Scientist: How does a small protein cover hydrophobic strands while accommodating the charged residues around them? That is the problem posed by this site on a bacterial Schlafen group 3-like DNA/RNA helicase domain-containing protein.

Target: MGKGSERIGLVASSNAIRLKPEGIFVKGEIDPIYWFLKDKNDIRSSHYLEDVATEFDVQGLEIDWVGVCWDANFRFENGEWITYNFSGSKWQSVRDLERQKYIANSYRVLLTRGRQGVVIFVPEGDDADLTRPSSFYDGIYEFLKSCGIEEI

Starting minibinder: MSVKEKFEKLKEELEKRDINVEIELIGIFIYVEYPDDGAHFFIPVKKGLVIPPDGFSPEDKEKFKRVVKILRKI

Co-folded model of the target and the binder:
Amino acid sequence: MGKGSERIGLVASSNAIRLKPEGIFVKGEIDPIYWFLKDKNDIRSSHYLEDVATEFDVQGLEIDWVGVCWDANFRFENGEWITYNFSGSKWQSVRDLERQKYIANSYRVLLTRGRQGVVIFVPEGDDADLTRPSSFYDGIYEFLKSCGIEEI
Amino acid sequence: MSVKEKFEKLKEELEKRDINVEIELIGIFIYVEYPDDGAHFFIPVKKGLVIPPDGFSPEDKEKFKRVVKILRKI
Repeated sequence: MGKGSERIGLVASSNAIRLKPEGIFVKGEIDPIYWFLKDKNDIRSSHYLEDVATEFDVQGLEIDWVGVCWDANFRFENGEWITYNFSGSKWQSVRDLERQKYIANSYRVLLTRGRQGVVIFVPEGDDADLTRPSSFYDGIYEFLKSCGIEEI
Repeated sequence: MSVKEKFEKLKEELEKRDINVEIELIGIFIYVEYPDDGAHFFIPVKKGLVIPPDGFSPEDKEKFKRVVKILRKI
């Protein structure tokens, strides 16, 4: 049983740490009660609605529509899914099999939280920023499209 | 055009077309609700992908696509 019921929710992997340039703020000191229970007229609720929950925050919640915000910690490259962890100033591939499974499973959790529908945002990237060039994201987007997921 | 500017333009376009819908900007997504029957959707301001609900009725699909098409022409 979840802590509440929501019409919509923004979610991202807890390891999705390069989304801020898109205006997406993953995992902070977010009070869950403000994220789920406050109406749109509360200034704290407005700020809170811009913050994105992680796989840890949405466990047990019922959400109608989920907006999944994808980042470069989980990419489709050369015909396979590769996991990355951000260390220092760059992404490094994850070699530990259990950590690879964790990151992949976090996306599986996020993609299954919507009771009605899921919308997926994949950044276009910025080729002037080595931590988020378009090449990190284009494979994700094209793979999802190739699965028959409708572009909107 | 910024995310906020696209949202405001969408609101204007929906009013011009007399489409009875309530919308709210949430981060980089737009919440859409049709008050008459409570149909509601979530649409990225920028391009995105959608996994629609099982049993997405033709009426709800039309409502969804109508708003998306207007947004994408802005």

Colleague: Every structure and binding outcome here is computed, not measured. Each mutant alters the baseline, the best binder so far, and is compared with it.

Scientist: Is Glu24Ser/Leu49Tyr/Phe64Leu likely to harm binding?

Colleague: Yes, harm is predicted. Tyr49 hydrogen-bonds to the backbone of target Tyr141 but loses leucine's contact with Lys145, while the smaller Leu64 only grazes target Ile152. Lost packing may outweigh the new bond.

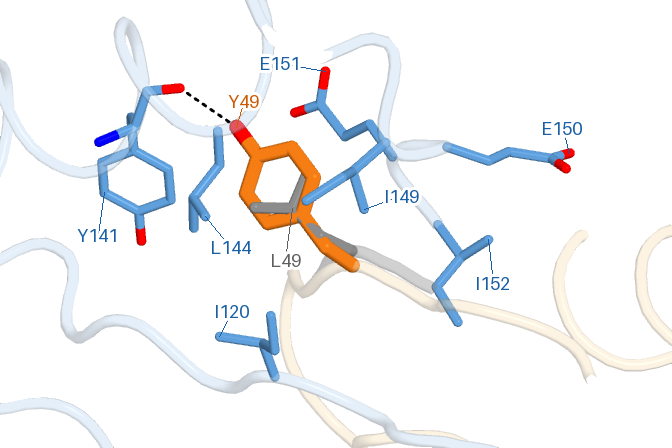
Leu49Tyr near target Tyr141 and Leu144, with the old side chain gray, the new orange and the target blue. The close-ups each come from a single predicted structure, whose polar contacts are dashed; the text follows the consensus of the predictions, so the two can differ.

Scientist: Would Glu24Arg/Val50Ile/Lys65Ala mature affinity?

Colleague: No, predicted affinity stays about flat, so the baseline stands. Ile50 keeps valine's contacts, as suits a similar branched side chain. Arg24 gains a hydrogen bond to target Ser46, while binder His40 loses one to target Arg7.

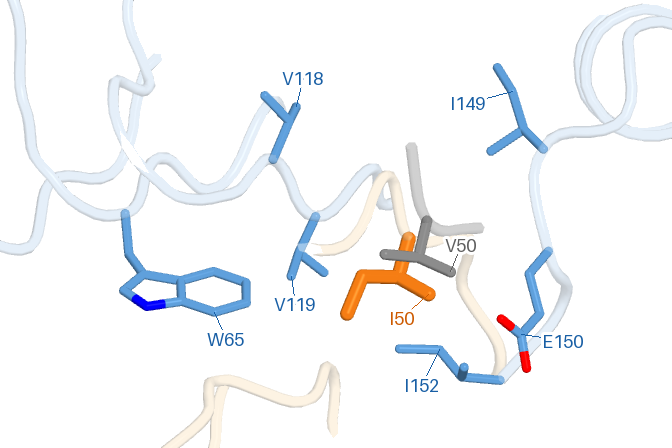
Val50Ile beside target Trp65, Val119 and Ile152.

Scientist: Is Gly27Asn/His40Tyr/Lys61Tyr a stronger or weaker binder than the baseline?

Colleague: Stronger, by prediction, and it becomes the baseline. Asn27 hydrogen-bonds to the target backbone at Gly23 and Glu50, where glycine offered little. Tyr40 adds packing against target Trp65, and Tyr61, unlike lysine, hydrogen-bonds to target Glu150. Any of these could contribute.

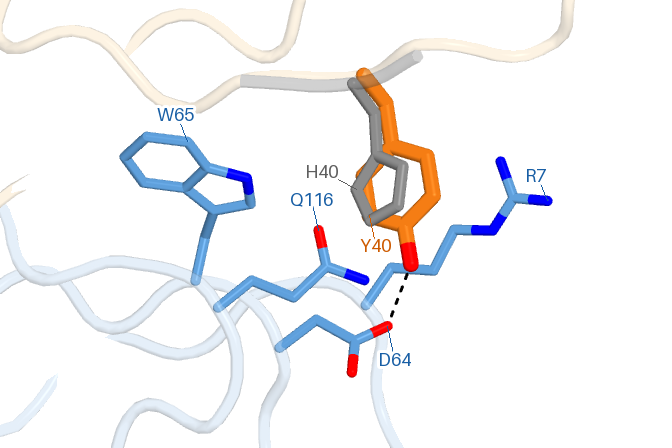
His40Tyr beside target Arg7, Asp64 and Trp65.

Scientist: Tell me if Tyr31His/Lys46Gln/Val50Ala compromises binding.

Colleague: Yes, predicted binding is severely compromised. His31 loses tyrosine's hydrogen bond to target Arg7, neutral Gln46 cannot keep the salt bridge to target Glu22, and Ala50 no longer reaches target Trp65 or Val119.

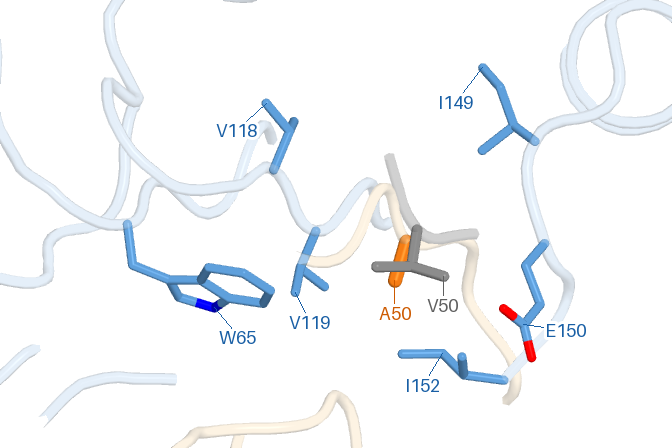
Val50Ala with target Trp65, Val119 and Ile152.

Scientist: Should I expect Phe41Tyr/Pro44Gln/Tyr61Gln to leave binding intact, or change it?

Colleague: Expect a large change for the worse. In the baseline, Phe41 rests on target Trp65, Pro44 on target Val119 and Ile152, and Tyr61 on target Glu150. Added polarity may suit the hydrophobic patch poorly, but the mutant cannot be placed reliably, so its contacts are unknown.

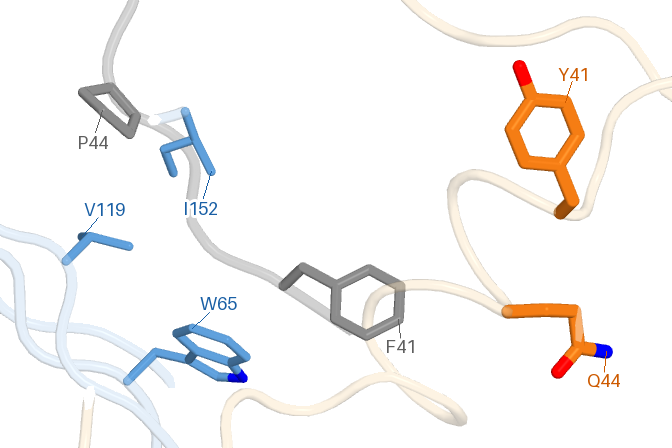
Pro44Gln and Phe41Tyr laid onto the baseline pose, near target Trp65, Val119 and Ile152.

Scientist: How does Tyr31Ile/Phe42Trp/Lys65His alter the interaction?

Colleague: The modelled interaction is greatly diminished. Ile31 cannot hydrogen-bond to target Arg7, and Trp42 trades target Ile8 for Leu49 and Val66. Binder Phe29 loses target Gly67 and Cys69, perhaps displaced by the bulky indole. His65's new bond to target Glu150 does not compensate.

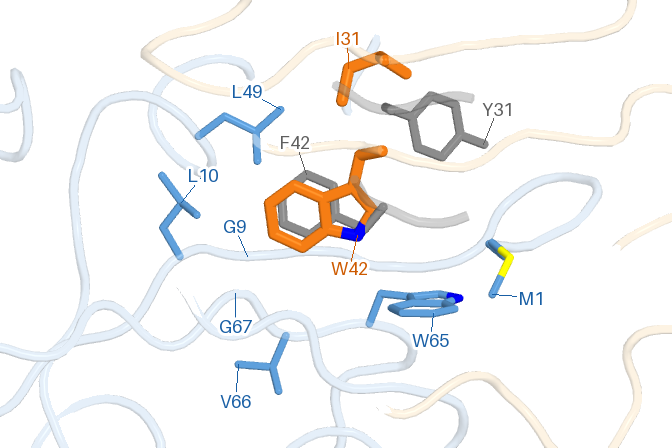
Phe42Trp and Tyr31Ile among target Leu10, Leu49 and Trp65.

Scientist: Is Asn27Gly/Val50Ala likely to be harmful?

Colleague: Yes, it is predicted to be. Glycine lacks the amide that bonded to the target backbone at Gly23 and Glu50, and Ala50 gives up target Trp65 and Val119. Their separate costs are unresolved.

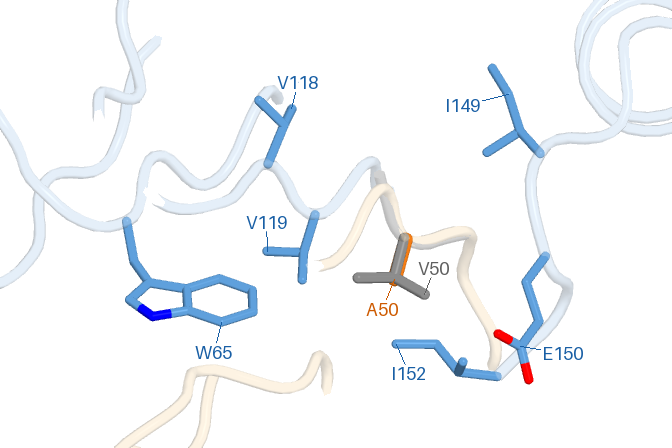
Val50Ala near target Trp65, Val119 and Glu150.

Scientist: Would Phe29Met/Tyr40Leu/Arg72Lys count as affinity-maturing?

Colleague: No, computed affinity erodes sharply. Met29 loses target Gly67 and Cys69, Leu40 loses hydrogen bonds to target Asp64 and Trp65, and Lys72 loses one to the backbone of target Ile152. Flat rings may cover this surface better.

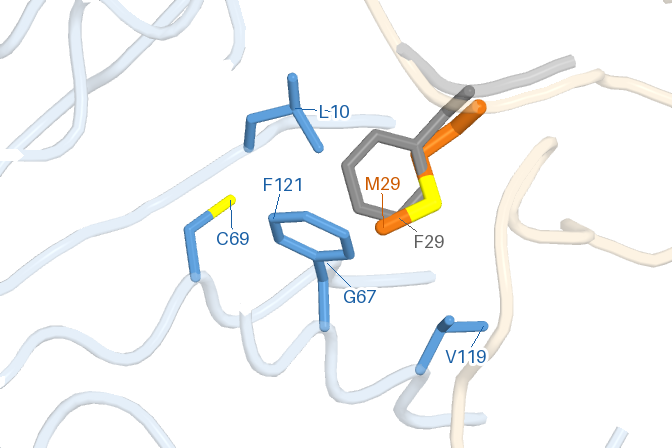
Phe29Met with target Leu10, Gly67 and Cys69.

Scientist: Is Asn27Asp/Val50Pro stronger or weaker than the baseline?

Colleague: Much weaker in the prediction, and the binder shifts position. Proline lacks the amide hydrogen used in strand pairing, which plausibly explains the lost backbone bond to target Glu150. Asp27, a poor donor, loses asparagine's bonds to the target backbone.

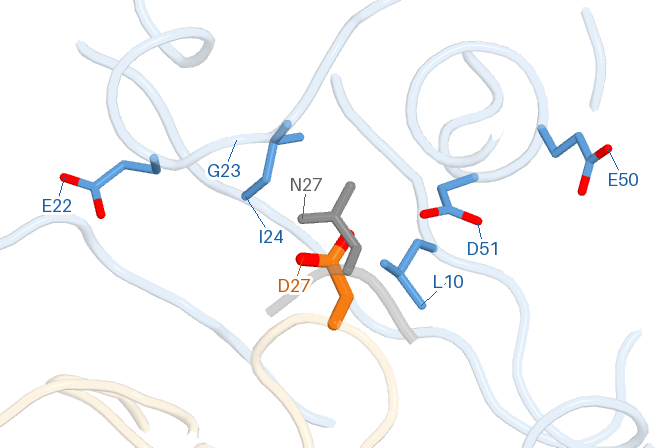
Asn27Asp near target Gly23 and Glu50.

Scientist: Tell me whether Leu25Phe/Pro44Val/Lys65Met compromises binding.

Colleague: Yes, modelled binding suffers badly. Val44 exchanges target Ile152 for Phe121, and the binder loses polar links to target Arg7. Binder positions 25 and 65 make little or no contact either way, so the contacts only partly explain the drop.

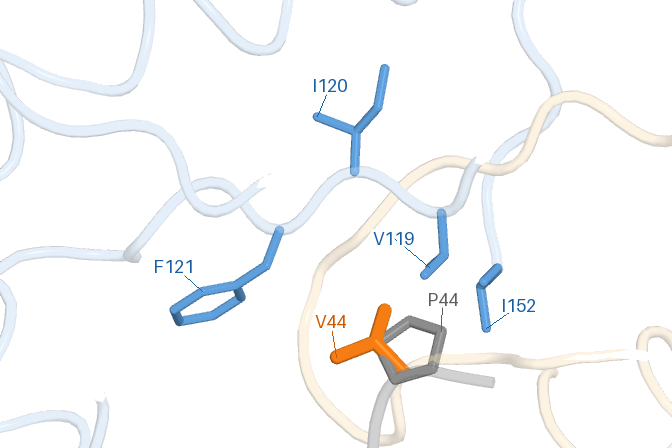
Pro44Val beside target Val119, Phe121 and Ile152.

Scientist: Should I expect Lys4Asp/Leu49Ser/Val50Trp to change binding?

Colleague: Expect it to worsen greatly. Ser49 keeps the backbone bond to target Ile120 but sheds leucine's packing, including against target Tyr141, Leu144 and Ile149, probably leaving that hydrophobic patch unfilled. Trp50 retains valine's partners, and binder position 4 stays out of contact.

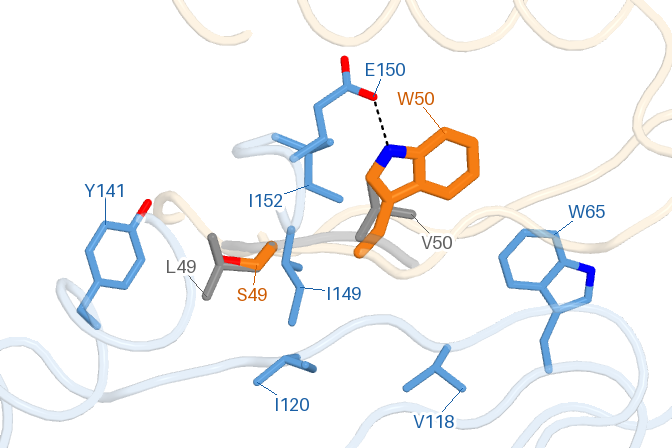
Leu49Ser and Val50Trp among target Trp65, Tyr141 and Ile149.

Scientist: State how Ile28Phe/Lys46Glu/Arg72Glu alters the interaction.

Colleague: It is predicted to be strongly diminished. Glu46 forfeits the salt bridge to target Glu22 and sits near target Glu124, while Glu72 leaves target Ile152 and lies near target Glu151. Repulsion probably outweighs Phe28's added packing against target Glu22.

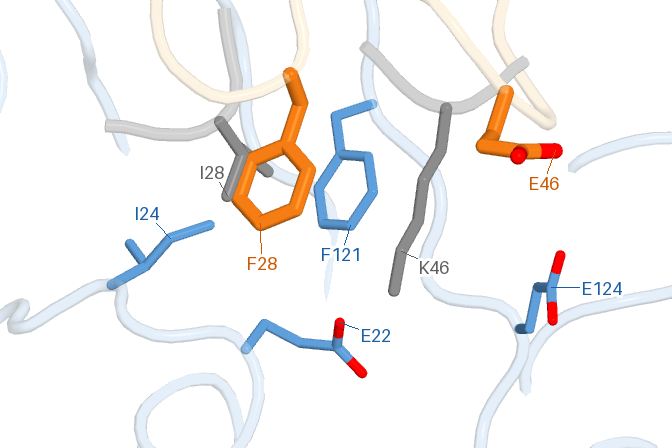
Ile28Phe and Lys46Glu near target Glu22, Phe121 and Glu124.

Scientist: Is Ile26Leu/Phe64Arg likely to hurt binding?

Colleague: No, a benefit is predicted, and both substitutions join the baseline. Arg64 replaces packing against target Ile152 with a salt bridge to Glu150, plausibly suiting this acidic edge. Leu26 moves from target Ile8 and Leu49 to Gly4 and Ser5. Either could be responsible.

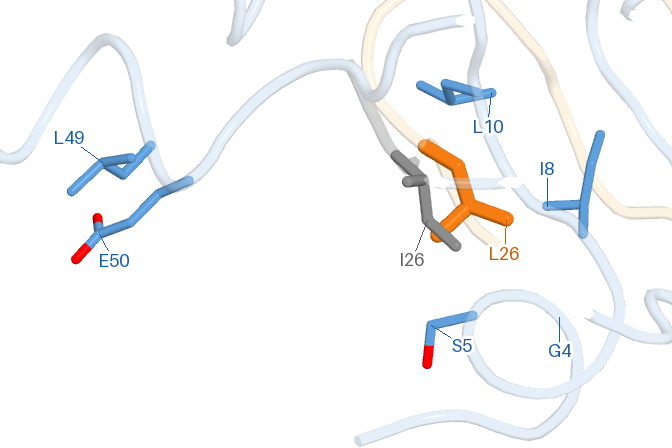
Ile26Leu with target Gly4, Ser5 and Ile8.

Scientist: Would Glu33Lys/Phe42Met/Arg64Lys mature affinity?

Colleague: No, predicted affinity erodes. Lys33 switches the salt bridge from target Lys3 to Glu6. Met42 keeps target Trp65 but leaves Ile8 for Val66 and Val119. Lys64 loses the bridge to target Glu150, suggesting that charge alone is insufficient there.

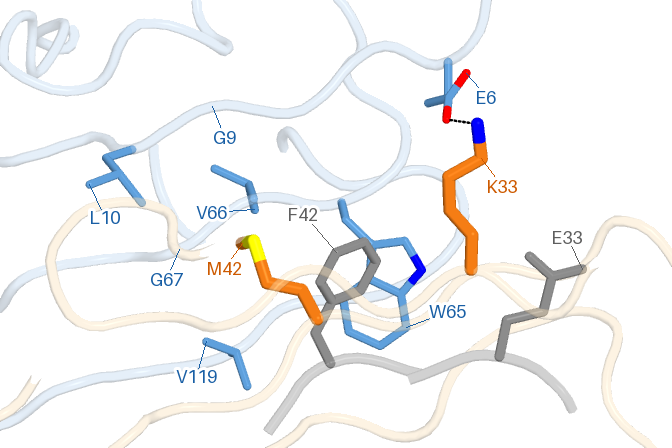
Phe42Met and Glu33Lys near target Glu6, Trp65 and Val119.

Scientist: Is Glu33Lys/Phe42Leu/Val50Ala a stronger or weaker binder?

Colleague: Stronger, as modelled, and all three carry forward. Lys33 again pairs with target Glu6, Leu42 keeps target Ile8 and Trp65, and Ala50 loses target Trp65 but retains its backbone bond to target Glu150. Lys33 and Ala50 also appear in losing mutants, so context seems to matter.

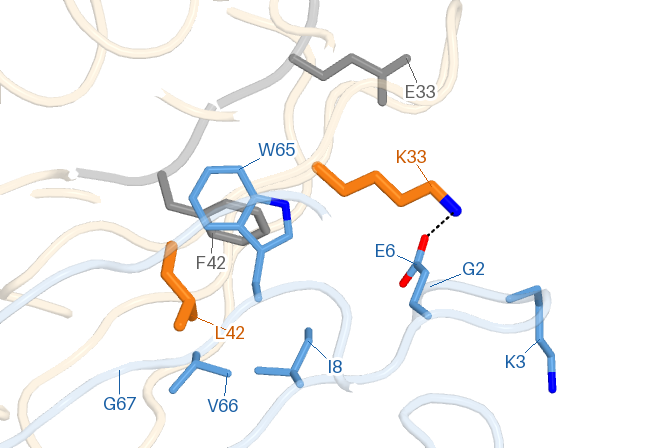
Phe42Leu and Glu33Lys near target Glu6, Ile8 and Trp65.

Scientist: Tell me if Phe29Trp/Phe41Leu/Ala50Asn compromises binding.

Colleague: Yes, heavily, by prediction. Trp29 gains target Leu49 but loses Gly67 and Cys69, perhaps being too large to sit there. Leu41 loses target Trp65, while Asn50 keeps alanine's contacts.

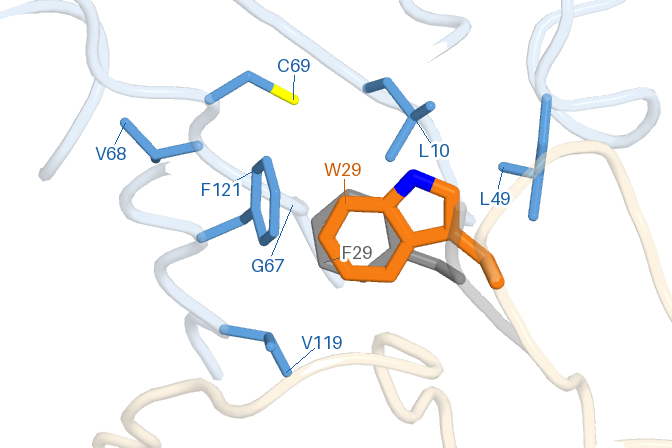
Phe29Trp among target Leu49, Gly67 and Cys69.

Scientist: Should I expect Ile28Tyr/Tyr61Arg to leave binding intact?

Colleague: No, expect it to become far weaker. Tyr28 adds hydrogen bonds to target Glu22, but binder Lys46 loses its salt bridge to that residue, suggesting competition. Arg61 gives up only a glancing contact with target Glu150.

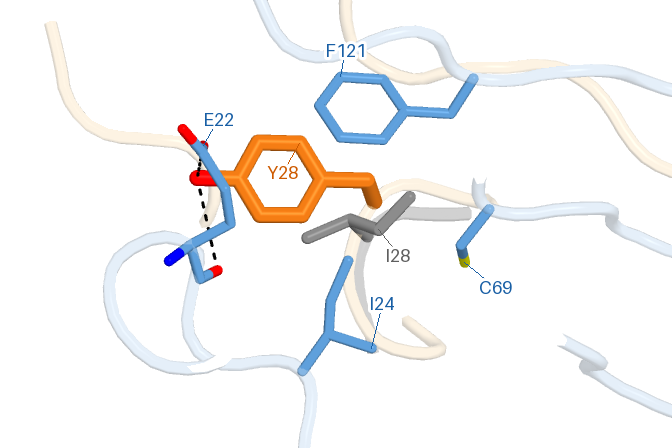
Ile28Tyr beside target Glu22, Ile24 and Phe121.

Scientist: How does Glu24Lys/Pro53Gln alter the interaction?

Colleague: The computed interaction is diminished. Reversing the charge at binder position 24 removes a salt bridge to target Lys38. Gln53 leaves target Trp65 for Arg115, Gln116 and Gly117, and binder Asp54 loses its backbone bond to target Gln116, perhaps because proline shaped that loop.

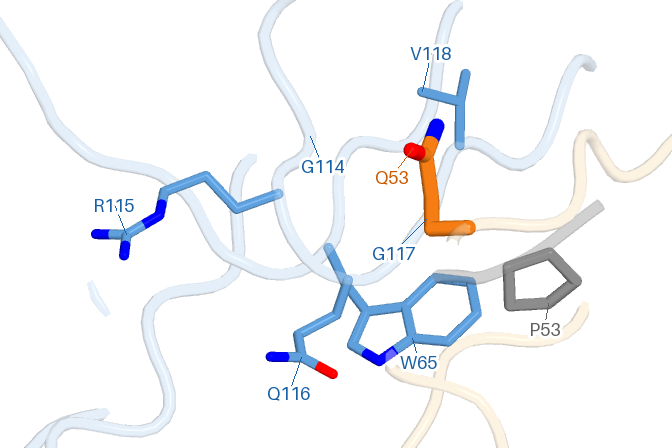
Pro53Gln near target Trp65, Arg115 and Gln116.

Scientist: Which design is best overall?

Colleague: The one carrying Ile26Leu/Gly27Asn/Glu33Lys/His40Tyr/Phe42Leu/Val50Ala/Lys61Tyr/Phe64Arg. It is predicted to bind far better than the start, with a confidently modelled interface.

Final sequence: MSVKEKFEKLKEELEKRDINVEIELLNIFIYVKYPDDGAYFLIPVKKGLAIPPDGFSPEDYEKRKRVVKILRKI

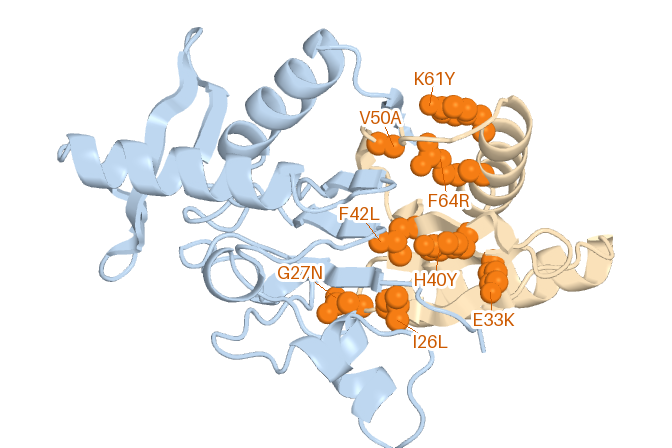
The final complex, with the target pale blue, the binder pale orange and substituted side chains as orange spheres.

Scientist: So what does this target want from a binder?

Colleague: The predictions favor backbone pairing from binder residues 48 to 51, supported by fitted hydrophobic side chains: Phe29 over target Gly67 and Cys69, Leu49 against target Tyr141 and Leu144, Pro44 on target Val119 and Ile152, and Tyr40, Phe41, Leu42 and Pro53 around target Trp65. At the rim, they favor a hydrogen-bond donor at binder position 27 and complementary charges, with binder Glu24, Lys33, Lys46 and Arg64 facing target Lys38, Glu6, Glu22 and Glu150, respectively.

Because the substitutions come in groups, individual preferences are inferences. Still, the predictions argue against proline at binder position 50, tryptophan at 29 or 42, a small polar residue at 49, and acids at 27, 46 or 72.